User: How does a binder cover a surface where greasy side chains sit among charged ones, without burying a charge unpaired? That is the problem at this site on a YdcF family protein from Paracoccaceae.

The target: MPLRATEDAAPGEEGTTALPVALILGAAVWPGGVASPALERRVRHAIDLWQAGAVGRLICCGGVGNHPPAEAQVMRGMLIEAGVPGEVIGVEVRSKDTISNIGNALAQYPELWDGPVLVVTDSFHAYRARRIAVWFGLDAQSANAPDDDIPPGLMLRARLREAGAMVKTTIWMALHH

The starting minibinder, 63 residues long: MSARERFFADDDDDDDKFERAYYETKKNAGGISDEAIELYFMILSLFDVFDFFLDFLDFLSEL

Computed backbone of the complex, before any changes:
């Protein structure tokens, strides 16, 4: 049965398609609790999705990396500052990688099983992130942050690193099926 | 650390350090062109490919 846009559906029971949950993947926090450019891109895209009415809930993922605070806590602060109500924001603050971002979010927010998920991340990471989410059993699509501001040298490295990570992820899944 | 553990280790620390080095170099460039900085960091990225290949060969040797 085809999904309808929410603004075409009557409020209530019939004909209503649940809005996706945005699952925002972690990115580095820099010294002083400053969002890295990757973290800013991902959160800004999530804000755009919220303002467009494209998502009904946002779950921020990411623990403490090189610098406190936890990535998800920085994301939550950015969402609140942009006007996102605190009651629609979840945080997962224990994860250190993409697999644990998603696995820990599922354990903490079981509503992720109930409907579609938009995995919010950078364009170069999106394929692998979606593959991991689908491997967990989620109804997942990627929502890619715009990449036009990424310097070419950083983009090349990101693409090469993701190609290697995809090999690692594929082998890991085959060994742990 | 075994070759299996090393191959599957997630090293987000290296990605962050690389990006920070890029922006610090841009800030402190002192007349170095944007094209030269991009080329330098592209060359550095190729060493990451070599390191991945070595870790993969080590992993294969333990299968």
């Amino acid at each position: 049965m085809p999904l309808r846009a929410t603004e075409d559906a009557a409020p209530g029971e019939e004909g209503t398609t649940a809005l996706p949950v945005a699952l925002i993947l972690g990115a580095a926090v820099w010294p002083g609790g400053v969002a890295s450019p990757a973290l800013e891109r991902r959160v800004r895209h999530a804000i755009d999705l919220w303002q467009a009415g494209a998502v009904g809930r946002l779950i921020c993922c990411g623990g403490v990396g090189n610098h406190p605070p936890a990535e998800a806590q920085v994301m939550r602060g950015m969402l609140i500052e942009a006007g996102v109500p605190g009651e629609v924001i979840g945080v997962e603050v224990r994860s250190k990688d993409t697999i644990s971002n998603i696995g820990n979010a599922l354990a903490q927010y079981p509503e992720l099983w109930d409907g579609p998920v938009l995995v919010v991340t950078d364009s170069f990471h999106a394929y692998r992130a979606r593959r991991i989410a689908v491997w967990f059993g989620l109804d997942a699509q990627s929502a890619n942050a715009p990449d036009d501001d990424i310097p070419p040298g950083l983009m090349l490295r990101a693409r090469l690193r993701e190609a290697g990570a995809m090999v690692k992820t594929t082998i890991w899944m085959a060994l742990h099926h | 650390m075994s070759a299996r553990e090393r191959f599957f280790a997630d090293d987000d620390d290296d990605d962050d350090k690389f990006e920070r080095a890029y922006y610090e170099t841009k800030k402190n460039a002192g007349g170095i062109s944007d094209e030269a900085i991009e080329l330098y960091f592209m060359i550095l990225s190729l060493f990451d490919v070599f390191d991945f290949f070595l870790d993969f060969l080590d992993f294969l040797s333990e299968l």

Advisor: The site combines helices bearing leucines, prolines and basic residues with polar loops and an exposed tryptophan. All structures and binding changes here are computed, not measured in a lab. Each mutant carries swaps in the binder and is compared with the parent, the best design so far.

User: Is D13->E with E38->R expected to raise or lower affinity?

Advisor: It is expected to lower it. E13 hydrogen-bonds to the target's N66 but approaches its E71, a like charge. E38 lay against the target's P152 and hydrogen-bonded to the G153 backbone, whereas R38 only grazes P152. Either change could be costly, and the parent stays.

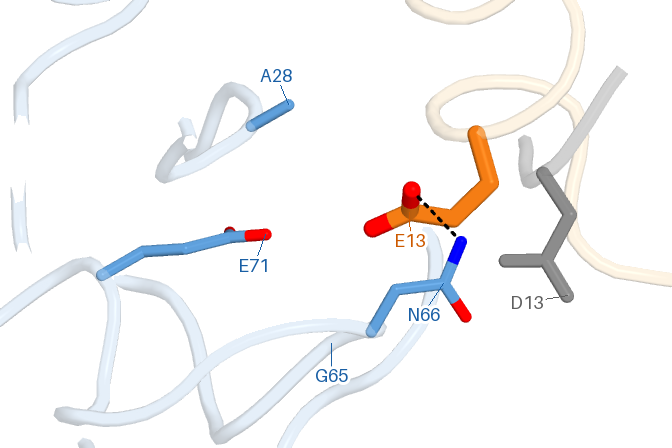
D13->E near target A28, G65, N66 and E71, with the old side chain gray, the new one orange and target residues blue. Dashes in these pictures mark polar contacts in a single prediction; the description keeps to bonds found in a majority of the models.

User: In which direction does R20->Y with E38->D push binding?

Advisor: Upward, by prediction, and this becomes the parent. Y20 rests against the target's W30 and P31 as arginine did, and a ring may suit those neighbors better. The shorter D38 keeps the target's P152 contact and G153 backbone hydrogen bond while also nestling against G153. The two swaps share the credit.

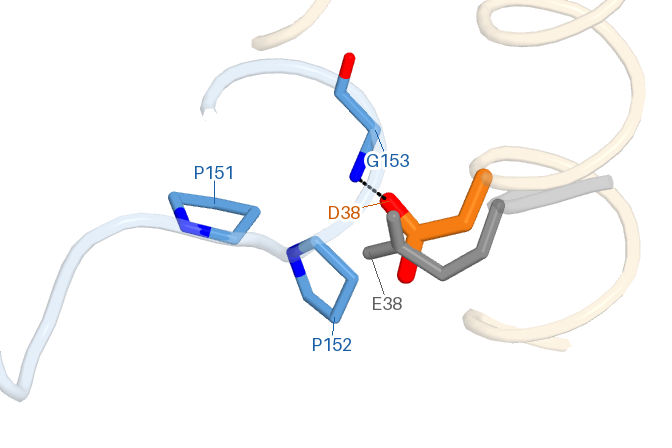
E38->D beside target P151, P152 and G153.

User: Does D13->E with L46->I represent an improvement?

Advisor: Yes, a predicted improvement, and both swaps carry forward. E13 keeps aspartate's contact and backbone hydrogen bond with the target's N66, while neither leucine nor isoleucine at 46 touches the target consistently. The contacts don't explain the gain, but D13->E evidently isn't harmful in every setting.

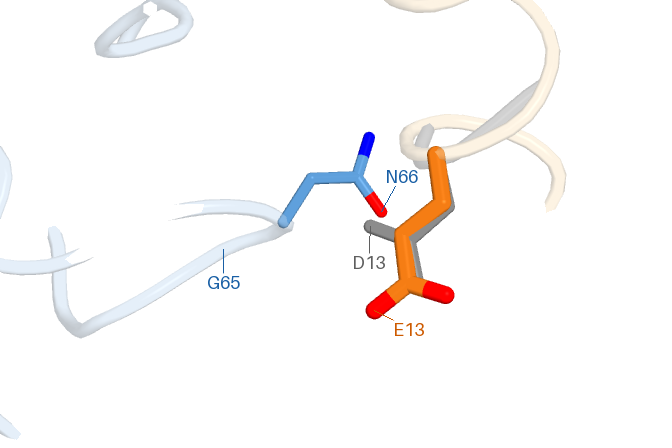
D13->E beside target G65 and N66.

User: How does K17->N with D48->S look for binding?

Advisor: Poor, with a large predicted drop. Position 17 only brushes the target's N66 either way. D48, however, formed a salt bridge with the target's R157, which short, neutral serine cannot replace. The binder's D38 also loses its hold on target G153. The missing bridge is a plausible cause, though it isn't tested alone.

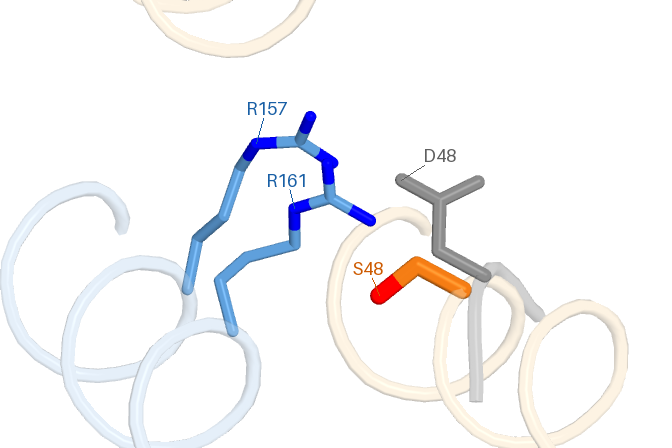
D48->S near target R157 and R161.

User: Should Y23->Q with F52->D be considered a gain-of-binding mutant?

Advisor: No, it is predicted to lose heavily. Y23 spanned the target's W30, P37, P151 and L154, and glutamine retains only W30. F52 covered the target's G164, V167 and K168, which aspartate abandons for a salt bridge with R161. That bridge apparently cannot repay the lost aromatic packing.

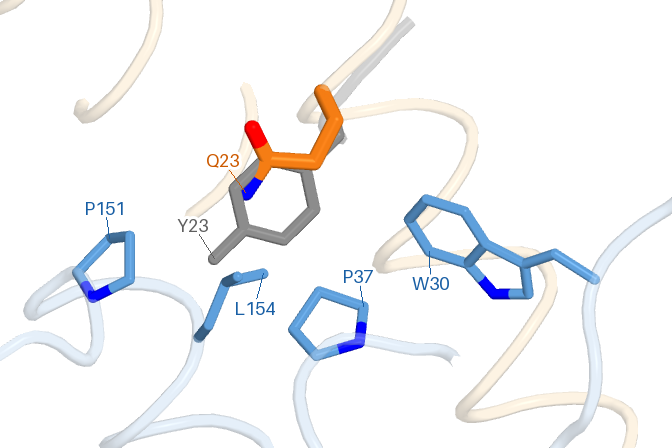
Y23->Q among target W30, P37, P151 and L154.

User: Is F7->A with D38->Q expected to strengthen or weaken binding?

Advisor: It is expected to weaken it greatly. A7 keeps the backbone hydrogen bond to the target's K168, but without the ring it no longer lies against K168 and I171. Q38 merely skims target P151 through G153 and lacks aspartate's hydrogen bond. Separate parts of the interface loosen together, so neither swap takes sole blame.

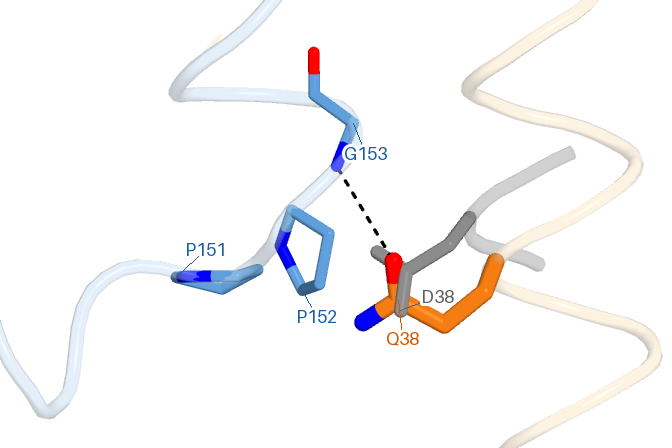
D38->Q beside target P151, P152 and G153.

User: Which way does D16->Y with D38->T move binding?

Advisor: Sharply downward in the prediction. D16 touched the target's A28 and hydrogen-bonded to W30 and N66. Tyrosine contacts all of them and H67, but its hydrogen bond goes to H67 instead. T38 gives up the target's P152 and the G153 hydrogen bond. Wider coverage at 16 does not rescue the pair.

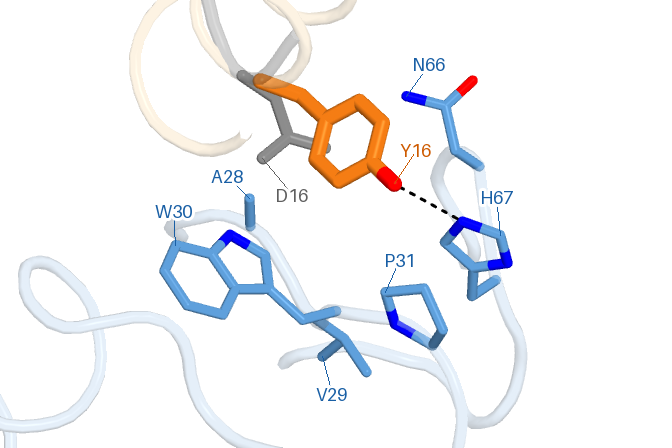
D16->Y among target A28, W30, N66 and H67.

User: Is the mutant with E13->R, K17->E and D48->N an improvement?

Advisor: No, a large predicted regression. R13 leaves the target's N66 for a salt bridge with E71 and hydrogen bonds to the S95 and K96 backbone. Position 17 stays marginal. N48 is about the size of aspartate but loses the bridge to target R157, suggesting that charge matters there. The binder's D38 also loses its backbone hydrogen bond to target G153.

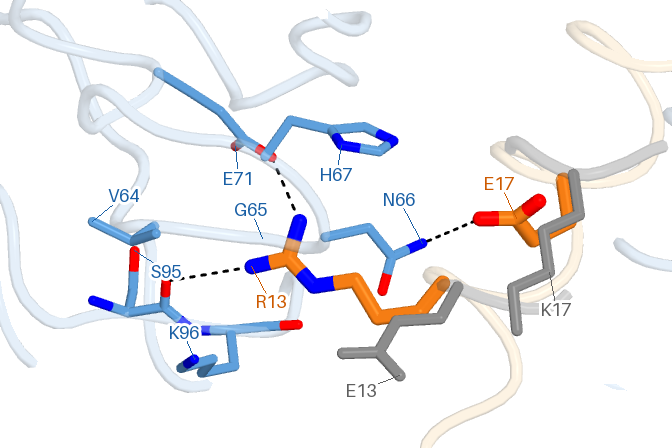
E13->R and K17->E near target N66, E71, S95 and K96.

User: How do E13->L, K17->D, Y20->R and D48->S look together?

Advisor: Poor, as modelled binding declines. L13 trades the target's N66 for contact with K96 and D97, D17 has no lasting partner, and R20 meets target W30 and P31 as tyrosine did. S48 again forfeits the bridge to target R157. Each mutant so far that neutralizes D48 suffers, although each also changes K17.

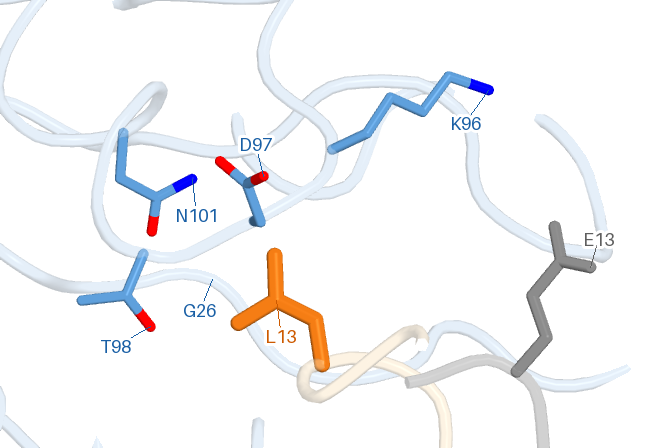
E13->L near target K96, D97 and T98, with the old binder laid onto the new pose.

User: Does E19->Q with F56->L count as a gain of binding?

Advisor: No, predicted binding is about the same, and the parent stays. Q19 draws back from the target's W30 and L154, which glutamate touched. L56 loses phenylalanine's faint contact with target V167 and I171. These contacts may be dispensable, or new salt bridges from the binder's D12 and E13 to target R161 and K96 may compensate.

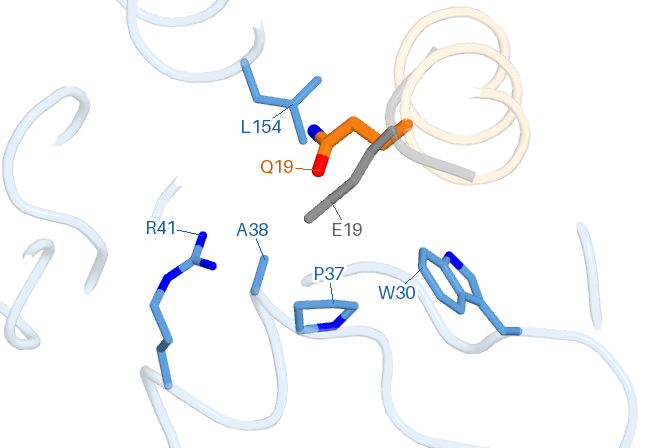
E19->Q near target W30, P37 and L154.

User: Is F7->E with Y22->F expected to enhance or reduce affinity?

Advisor: It is expected to reduce it greatly. F22 sits against the target's P151 and L154 just as tyrosine did. E7 loses both the packing against target K168 and I171 and the backbone hydrogen bond to K168. Together with the alanine mutant, this suggests that position 7 needs nonpolar bulk.

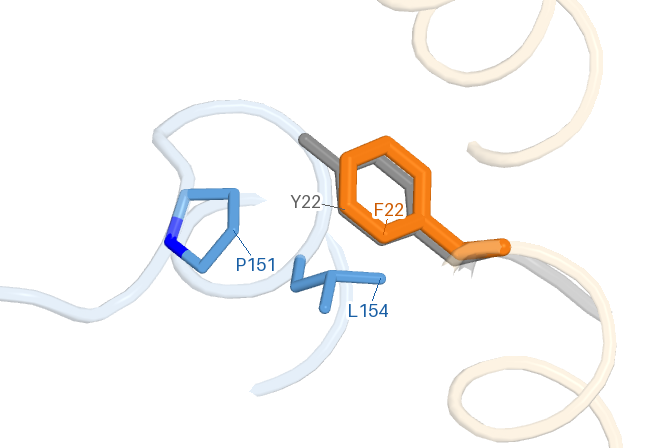
Y22->F beside target P151 and L154.

User: Where do E13->K, D15->R, E19->K and D38->A push binding?

Advisor: Far downward, by prediction, and the mutant cannot be placed reliably on the target, so its contacts are unknown. In the parent, D15 bridges the target's R157 and R161, E13 holds N66, E19 touches W30 and L154, and D38 holds G153. Removing these acids and adding positive charge near a basic surface may cause repulsion.

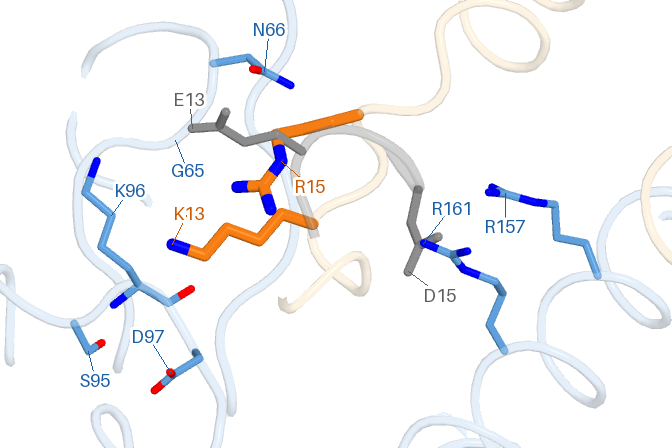
E13->K and D15->R near target N66, K96, R157 and R161, with the mutant laid onto the earlier design's pose.

User: Do D10->S, D12->K and M42->Q amount to an improvement?

Advisor: Yes, a predicted improvement, giving a new parent. S10 removes a negative charge near the target's D97. K12 forms a salt bridge with target E71, where aspartate only grazed K96 and D97. Q42 keeps methionine's contact with target P152 and L156 and adds a hydrogen bond to the P152 backbone. Any of these could contribute.

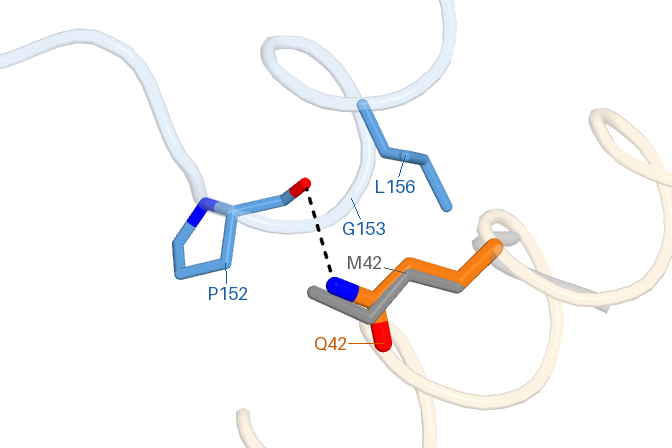
M42->Q beside target P152, G153 and L156.

User: What is the outlook for D14->K, K27->E, F47->L and D55->R?

Advisor: Promising: predicted binding improves, and this becomes the parent. The contacts offer little explanation. K14 sits near the target's R157 and R161, and R55 near its R161 and K168, all like charges where the aspartates made little or no contact. Positions 27 and 47 stay off the interface. The binder's A9 gains a backbone hydrogen bond to target K168, but D16 loses its bonds to target W30 and N66.

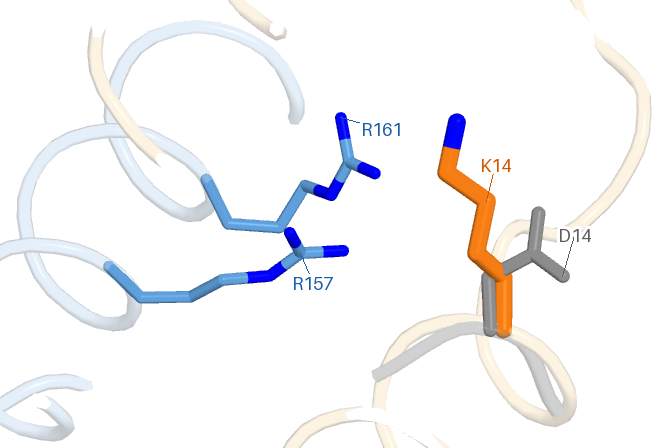
D14->K near target R157 and R161.

User: Should Y22->F with D38->I be considered a gain-of-binding mutant?

Advisor: No, it is predicted to lose binding. F22 again preserves the contact with target P151 and L154. I38 cannot hydrogen-bond through its side chain and disengages from target P152 and G153, while the binder's nearby F41 and Q42 lose interactions there too. Position 38 is the likelier cause.

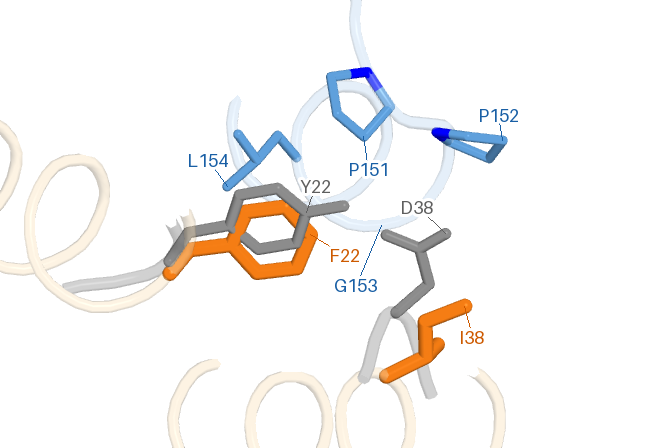
Y22->F and D38->I near target P151, P152, G153 and L154.

User: Is K12->S with D38->E expected to help or hurt affinity?

Advisor: It is expected to hurt it greatly. S12 exchanges the salt bridge with the target's E71 for a backbone hydrogen bond to R161. E38 keeps the hydrogen bond to target G153 but loses the close fit against P152 and G153, so the same charge on a longer arm may not suffice. The binder's F8 also slips off target W172 and L175.

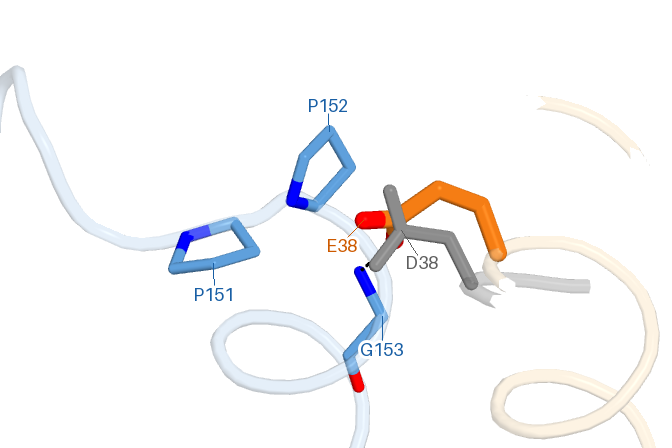
D38->E beside target P151, P152 and G153.

User: Which design comes out best overall?

Advisor: The current parent, predicted to bind far better than the start, with a confidently modelled interface. It carries D10->S, D12->K, D13->E, D14->K, R20->Y, K27->E, E38->D, M42->Q, L46->I, F47->L and D55->R.

Its sequence: MSARERFFASDKEKDDKFEYAYYETKENAGGISDEAIDLYFQILSILDVFDFFLRFLDFLSEL

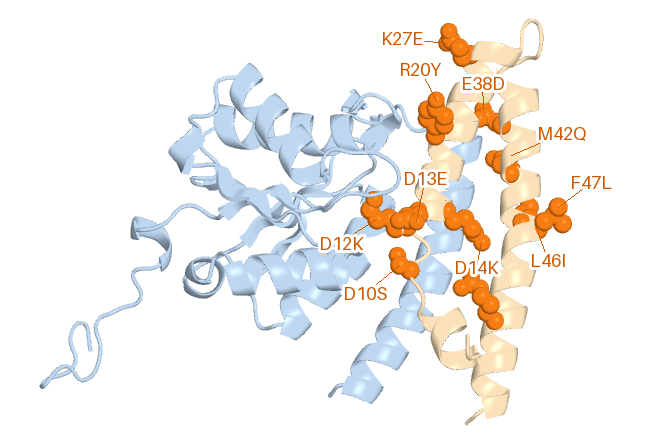
The final complex, with the target pale blue, the binder pale orange and side chains that differ from the start as orange spheres.

User: What does this target want from a binder?

Advisor: The predictions favor aromatic cover for its nonpolar patches, though every swap comes in company, so individual roles are inferred. Binder F7, F8 and F52 cover the target helix from G164 to L175. Binder Y20 and Y23 meet the area around target W30, and F18 and Y22 meet L154.

They also favor well-placed polar groups: binder D15 and D48 against target R157 and R161, a short aspartate at 38 for the G153 backbone, Q42 for the P152 backbone, and K12 opposite E71.

The changes to avoid, by these predictions, are removing the rings at 7, 23 or 52, neutralizing D48, replacing D38, and reversing the charges at 13, 15 and 19 together. Positive charge is tolerated at 14 and 55, so the binder need not be acidic everywhere it faces this basic surface.